Shaping a nanobody against a DUF2007 domain

The target is a DUF2007 domain-containing protein from a Flavobacteriales bacterium: MNNDWFKIFSSTERVQVEIIKNFLLSKNIPAVIMNNQDSSYLMFGTIDLYINLKNKKEAIHLLKNSNYEGTLN

Our starting binder is this nanobody, numbered sequentially along its chain: QVQLQESGGGLVQPGGSLRLSCAASGRISGTYIRSWFRQAPGKEREFVATAFSKDTSNFYADSVQGRFTVSRDNAKNTVYLQMNSLKPEDTAVYYCAILEIGVGLRSKLYWGQGTQVTVSS

In silico complex, binder last:
Amino acid sequence: MNNDWFKIFSSTERVQVEIIKNFLLSKNIPAVIMNNQDSSYLMFGTIDLYINLKNKKEAIHLLKNSNYEGTLN
Amino acid sequence: QVQLQESGGGLVQPGGSLRLSCAASGRISGTYIRSWFRQAPGKEREFVATAFSKDTSNFYADSVQGRFTVSRDNAKNTVYLQMNSLKPEDTAVYYCAILEIGVGLRSKLYWGQGTQVTVSS
């Protein structure tokens, strides 16, 4: 059983990470945020999103191929 | 390049209802996720709901679960947030956001201008 964590997404903007996390949760893929910007000394750090490595292929597939609302005009 | 326009906010009494709209226009070349956020005075923007997808699955913040519902009209490229049983703590500016996800999971975040919802007696 692979129990390693995989960093699926990273951004300096918390809202982007929250959107991805909550989208994956809506697809029953648990995700955990690691905030490396929680100190004023680390304002240049990232906010990282981790998933279990067992879900890597499904999560990447979902982010690349689904859940858009259609073509914008 | 992408523009979002929220509407439908207003003043409502506790227990009341409002329906917010988010119309989108422009070009997007990748997959995207539409979400609702809100911001009360002096607070950071907080997640409210993941917008409707083809799978009809939606995801809501615990504080609004069971009271708020997301729906869409694809012909108008518009997503709705039906807000029922409103409470004073729901008072905020409500924002629609689109996260465009491109090659290599690179992303771009677009915001609307927001619409004010005020719940007070």

Every structure and binding effect here is a prediction from computer-built interfaces, not a measurement.

Our first candidate is F52Y/S107G, and the binder's predicted hold on the target tightens. In CDR2, F52 has no steady partner, while tyrosine just reaches the target's F23 and S66. In CDR3, S107 lies against target F9 and hydrogen-bonds to Q16, and glycine only grazes them. So the binder improves while giving up a hydrogen bond, which the contacts do not readily explain. Both swaps go forward into the reference, the best design so far, on which each candidate is built.

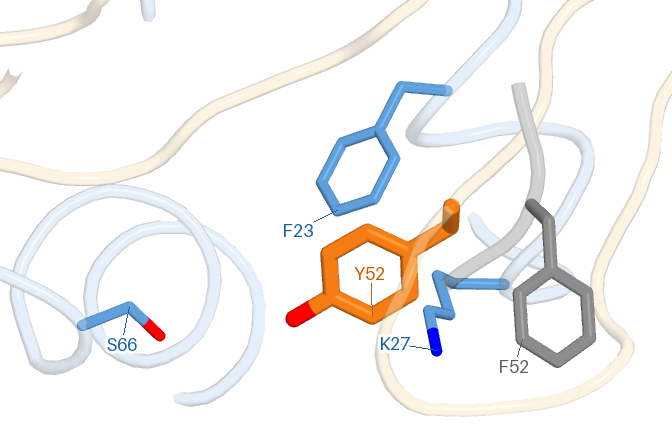
F52Y near target F23, K27 and S66, with the old side chain gray, the new one orange and target residues blue. In every panel, a dashed line is a polar contact in that particular model; a bond that most other predictions lack is treated as absent in the text.

Next, I28Y/G107N renders the binder less potent in the prediction. The CDR1 tyrosine keeps isoleucine's contact with target L72 and adds a hydrogen bond to the backbone of G70, while asparagine settles against target F9. Elsewhere, though, the binder's L105 leaves target L63 and K64, and its S35 leaves I19. Those losses may outweigh the gains.

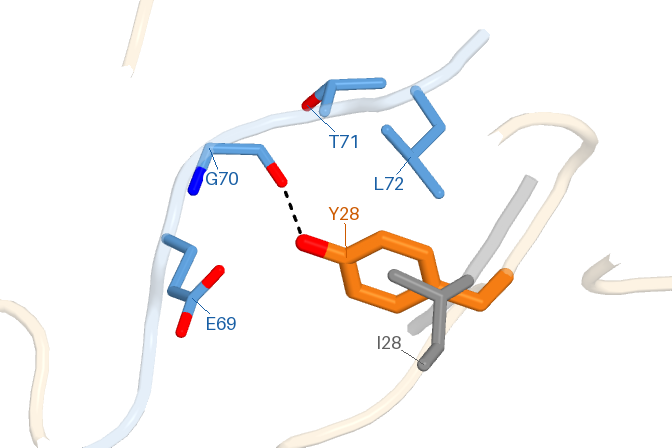
I28Y beside target E69, G70, T71 and L72.

Against the target, S35F/L109M is expected to make for a much worse binder. In the reference, S35 of CDR1 touches target I19, and L109 of CDR3 rests on V15 and Q16. A ring replacing a small serine could crowd this helix, but the candidate cannot be placed reliably, so we have no new contacts to inspect.

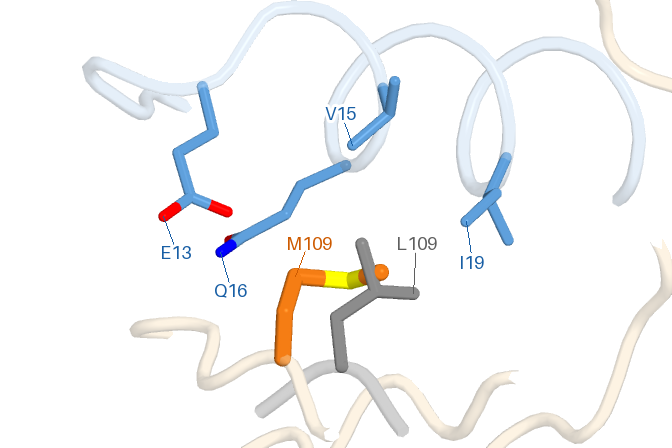
L109M with target E13, V15, Q16 and I19.

Introducing R27S/Y52F leaves predicted affinity about where it is. The binder's R27 only brushes target T71, and serine finds no lasting partner. The restored phenylalanine sits against target F23. Neither the arginine nor the tyrosine's hydroxyl looks essential, and we keep the reference.

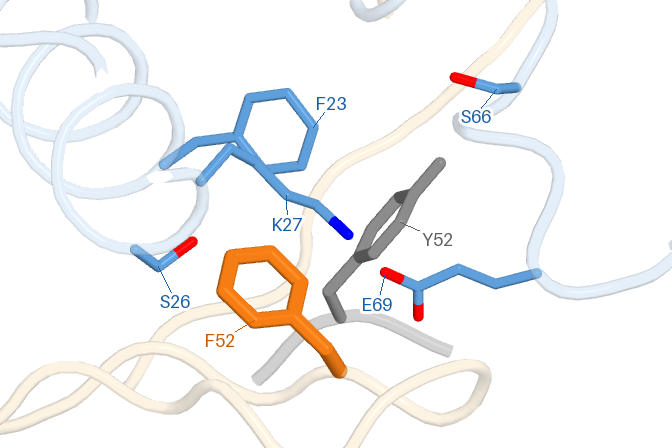
Y52F among target F23, S26, K27, S66 and E69.

We set G26E/L99F against the reference, and its computed binding is far inferior. In CDR1, the binder's G26 makes a backbone-to-backbone hydrogen bond with target L72, which glutamate loses. In CDR3, phenylalanine keeps leucine's contacts with target Q16, I19 and I20 and adds F9. However, the binder's T31 loses its hydrogen bond to the target's L63 backbone, and framework N77 parts from L72. A disturbed CDR1 is one possible cause, though the larger ring may contribute.

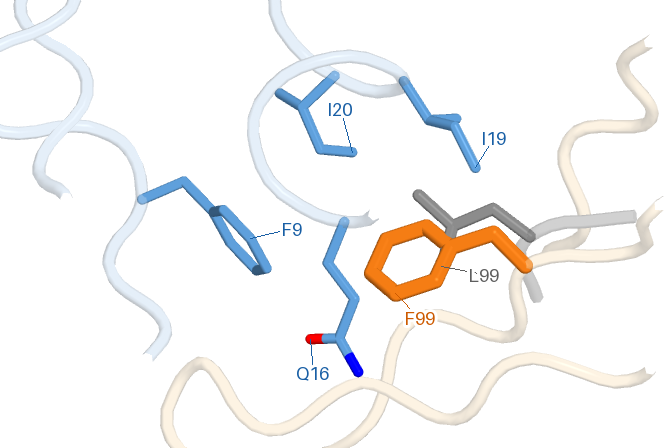
L99F facing target F9, Q16, I19 and I20.

With I33L/L109F, the modelled hold loosens sharply. I33, in CDR1, nestles against target I19 and F23, whereas leucine only skims I19, I20 and N67. The two are the same size, so shape may matter here. F109 keeps target V15 and Q16 and extends to the charged E13, an unpromising partner for a greasy ring. The salt bridge from binder D55 to target K27 also disappears.

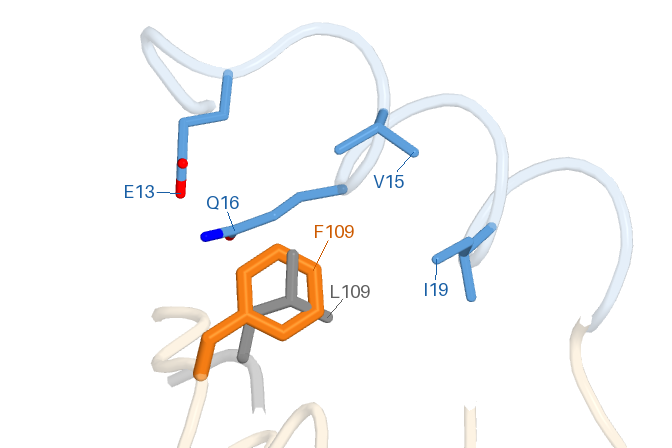
L109F alongside target E13, V15, Q16 and I19.

G26Y/K54D renders the binder less potent, by prediction. Tyrosine, like glutamate, loses the backbone bond to target L72. In CDR2, K54 hardly reaches target Y68, while aspartate forms a salt bridge with K27. But the binder's D55 loses its own bridge to that lysine, so one pairing simply replaces another. New hydrogen bonds from binder Y52 to target N22 and S26 do not make up the deficit.

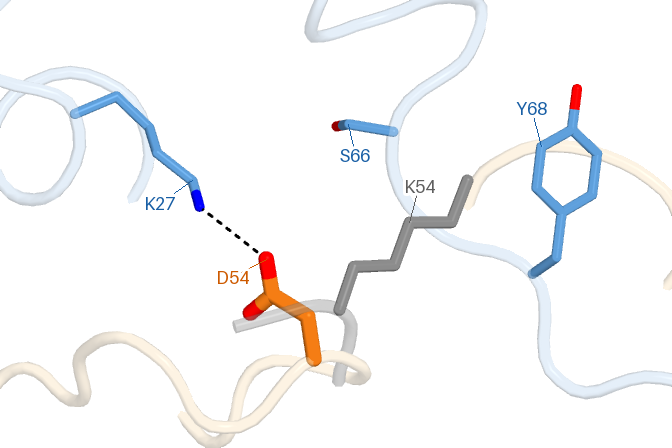
K54D with target K27, S66 and Y68.

G26H/G30D makes for a far worse binder in the model. Histidine loses the bond to target L72, and aspartate gives up glycine's faint contact with N67 and Y68. The whole binder shifts, separating its T31, D55 and N77 from target L63, K27 and L72, respectively. Glycine permits backbone angles that other residues resist, so replacing either of these may reshape CDR1.

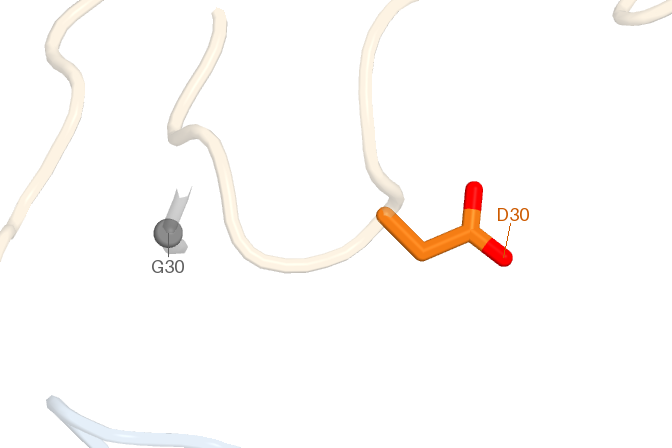
G30D, with the old binder laid onto the new pose and no target residue close enough to draw.

Introducing F59T/L109Q greatly decreases the expected affinity. In CDR2, F59 lies across target N22 and L25, and the smaller threonine meets N22 and S26. Glutamine at 109 keeps target Q16 but trades V15 for E13, withdrawing a nonpolar partner from the valine, and the bridge to K27 goes too. Methionine, phenylalanine and glutamine at 109 all appear in much weaker candidates. That suggests leucine fits particularly well, although each comes with another swap.

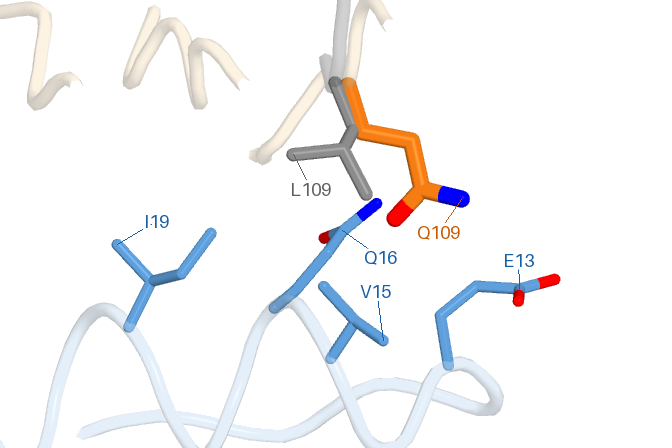
L109Q near target E13, V15, Q16 and I19.

Set beside the reference, Y32W/F59E is about indistinguishable in predicted binding. In CDR1, tyrosine's light touch on target Y68 and G70 becomes a fuller tryptophan contact with E69 and L72. Glutamate at 59 keeps target L25 and gains S26, while the binder's T50 takes over N22. The bridge from binder D55 to target K27 is lost without a net cost, so it seems dispensable here. The reference stays.

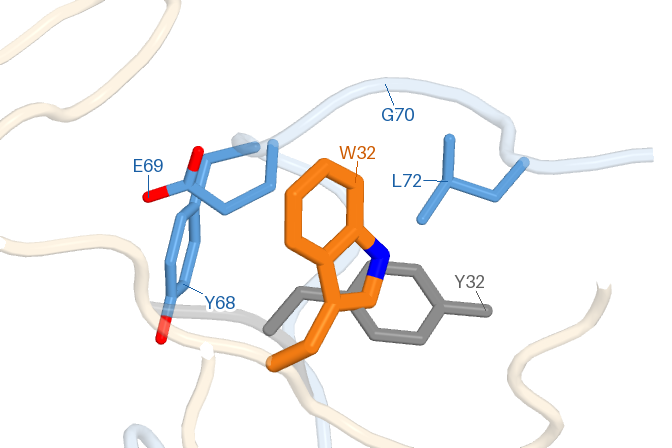
Y32W beside target Y68, E69, G70 and L72.

With G26H/G30P, the computed hold loosens greatly. Proline leans against target N67 and gains a backbone hydrogen bond with it. Yet H26 again loses target L72, as does the binder's N77, and T31 loses its bond to target L63. Every candidate replacing G26 gives up the L72 bond and fares worse, whatever the accompanying swap, so I infer that this turn of CDR1 prefers glycine.

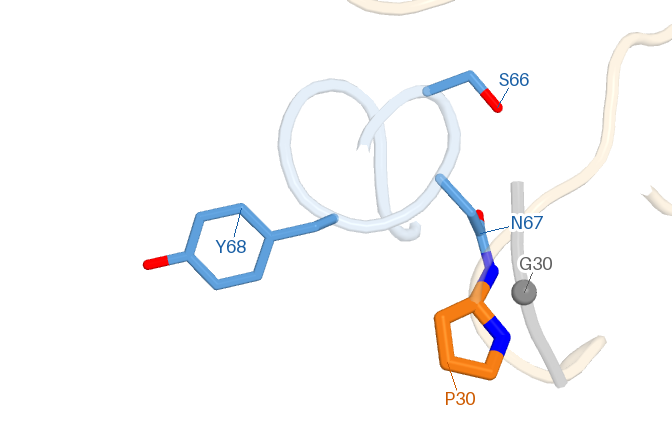
G30P next to target S66, N67 and Y68.

S29G/G107M is predicted to render the binder less potent. Position 29, in CDR1, has no steady partner either way. Methionine at 107 reaches target F9 and I20, seemingly good nonpolar company. But the binder's I101 loses I20, and its L105 loses L63. As with asparagine, a larger side chain here may displace its CDR3 neighbours.

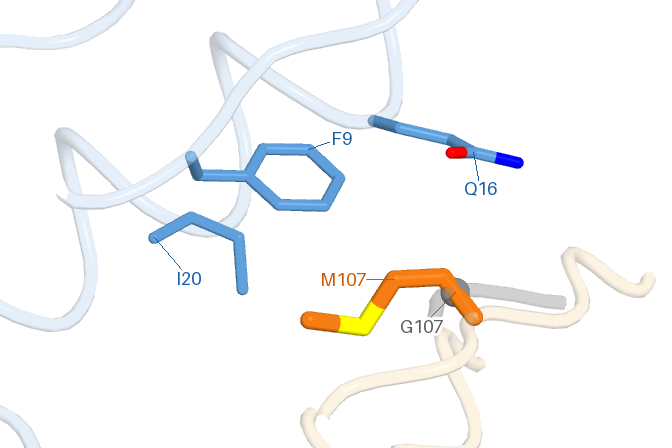
G107M against target F9, Q16 and I20.

Against the target, T31P/G107A makes for an essentially unchanged binder in the model. Proline gives up threonine's contact and hydrogen bond with target L63 and lies against K64 instead, so that bond appears negotiable. Alanine touches target F9 without dislodging the binder's L105, consistent with room for something small. We carry neither swap forward.

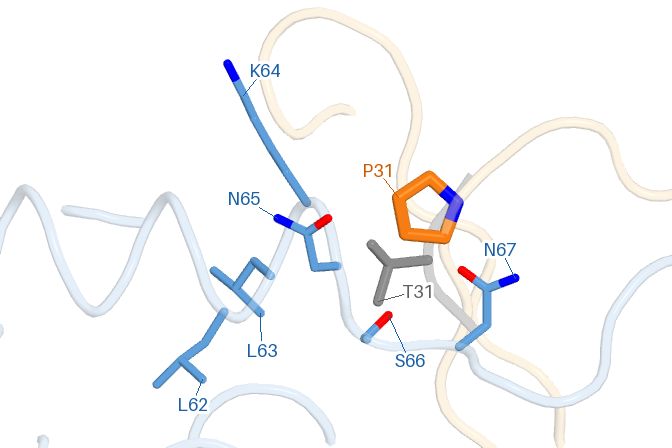
T31P along target residues L62 to N67.

Introducing Y32R/G107M sharply lowers predicted affinity. Arginine exchanges tyrosine's glancing contacts with target Y68 and G70 for L72, a residue that cannot satisfy its charge. Methionine again meets target F9 and I20, and again the binder's L105 leaves L63. The drop is larger than with S29G/G107M, hinting that arginine adds a cost of its own.

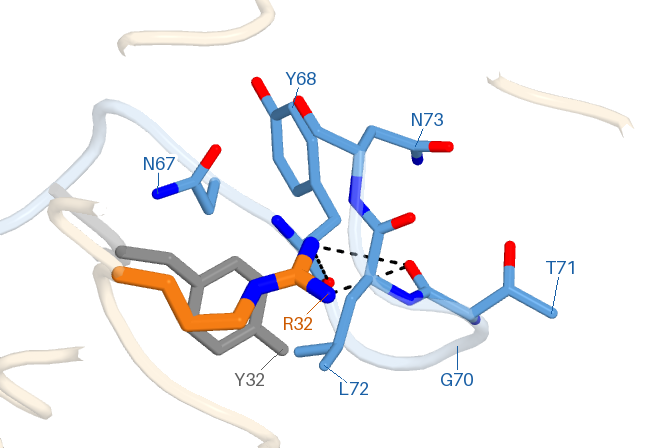
Y32R near target residues N67 to N73.

When we compare G30A/F59Y with the reference, its modelled binding is much the same. Alanine loses glycine's slight contact with target N67 and Y68, while the binder's Y32 gains a backbone hydrogen bond to N67. Tyrosine at 59 keeps target N22 and L25 and adds S26. Both positions seem to tolerate these modest changes, and the reference stands.

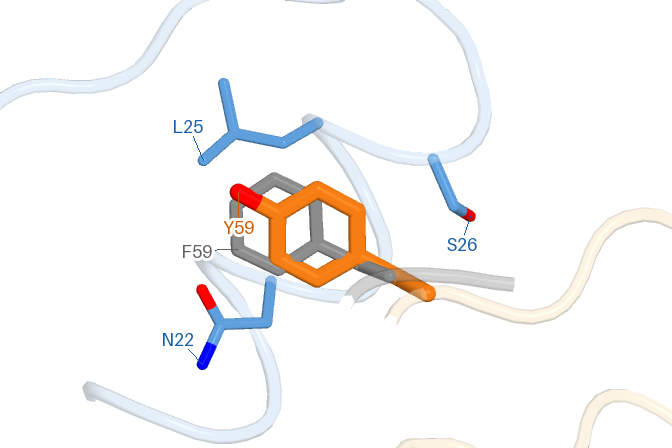
F59Y across target N22, L25 and S26.

With the CDR2 swaps Y52W/S57T, the expected hold is about unchanged. Tryptophan spreads over target F23, K27 and S66, more fully than tyrosine does. Meanwhile threonine weakens serine's contact with target S26, and the binder's D55 loses its salt bridge. Gains and losses may cancel. Position 52 appears to accept any of these aromatics, and we stay with the reference.

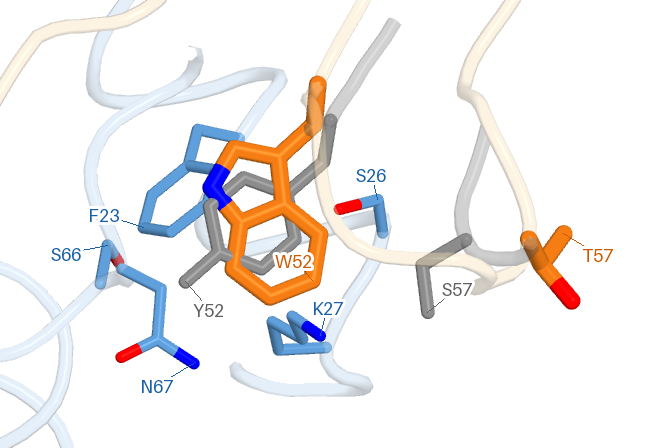
Y52W and S57T with target F23, S26, K27, S66 and N67.

I33T/L105F renders the binder far less potent in the prediction. Phenylalanine at 105 keeps target L63 and K64 and adds F9 and I60. Threonine at 33, however, abandons target I19 and F23 for N67. Like leucine before it, it leaves this hydrophobic patch poorly covered, a plausible cost, though we cannot separate it from any effect of the new ring.

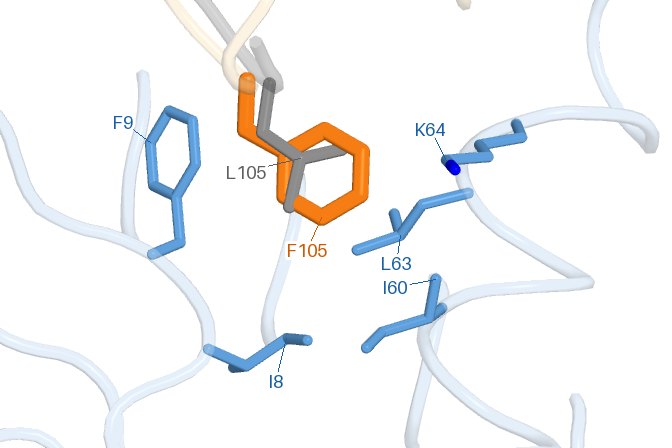
L105F among target I8, F9, I60, L63 and K64.

I28L/I33F makes for a better binder by prediction. Leucine at 28 lets go of target L72. Phenylalanine at 33 keeps target I19 and F23 and adds I20 and L63, spanning nonpolar residues from two helical stretches. The binder shifts: its Y52 hydrogen-bonds to the target's L62 backbone, S57 bonds to K27, and F59 trades L25 for F23. Its T31 loses the bond to target L63, and S35 leaves I19. Fuller hydrophobic coverage is a likely explanation, though the swaps are not tested separately. Both go forward.

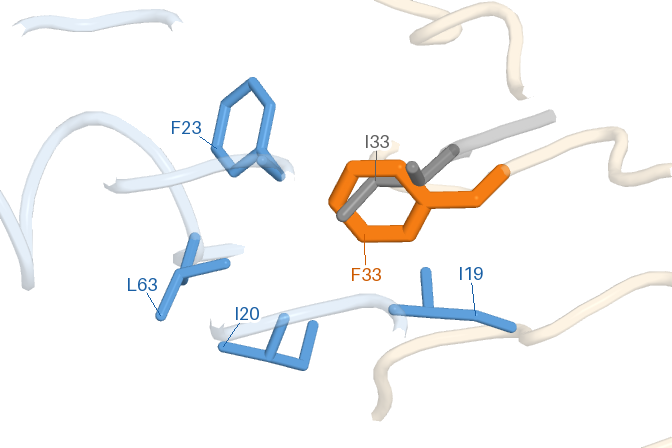
I33F against target I19, I20, F23 and L63.

The best design overall is therefore I28L/I33F/F52Y/S107G, with a confidently modelled interface and better predicted binding than the start: QVQLQESGGGLVQPGGSLRLSCAASGRLSGTYFRSWFRQAPGKEREFVATAYSKDTSNFYADSVQGRFTVSRDNAKNTVYLQMNSLKPEDTAVYYCAILEIGVGLRGKLYWGQGTQVTVSS

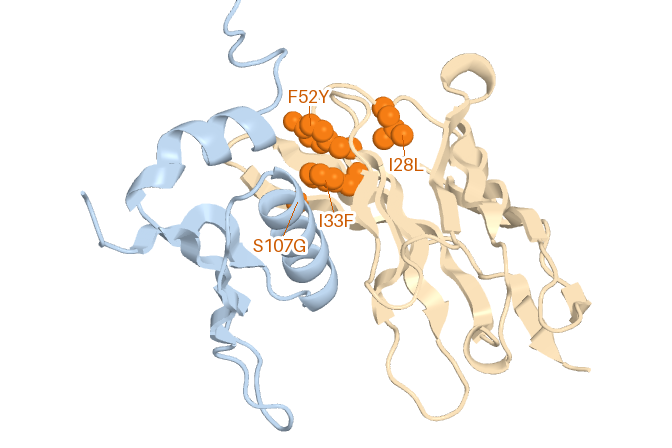
The final complex, with the target pale blue, the binder pale orange and side chains that differ from the start as orange spheres.

So what does this target want? The predictions favor nonpolar coverage of its helical surface at V15, I19, I20, F23 and L63. On the binder, that means phenylalanine at 33, with leucines at 99 against target Q16, I19 and I20, at 105 against L63 and K64, and at 109 against V15 and Q16. Framework F37 and W111 help cover target V15, and I101 meets F9.

Around that core, the predictions favor an aromatic at binder position 52 near target F23, glycine at 26, and glycine or alanine at 107. The rim is polar, with binder D55 and S57 meeting target K27, K54 meeting S66, and T31 meeting the K64 backbone. It looks more forgiving, as does position 59.

The changes to avoid, remembering that all arrive in pairs, are replacing the binder's G26 or L109, putting a bulky side chain at 107, and retreating from the hydrophobic patch at 33. Rings at 35, 99 and 105 and arginine at 32 are also suspect. Above all, the predictions favor a new contact when it leaves the nonpolar core well covered.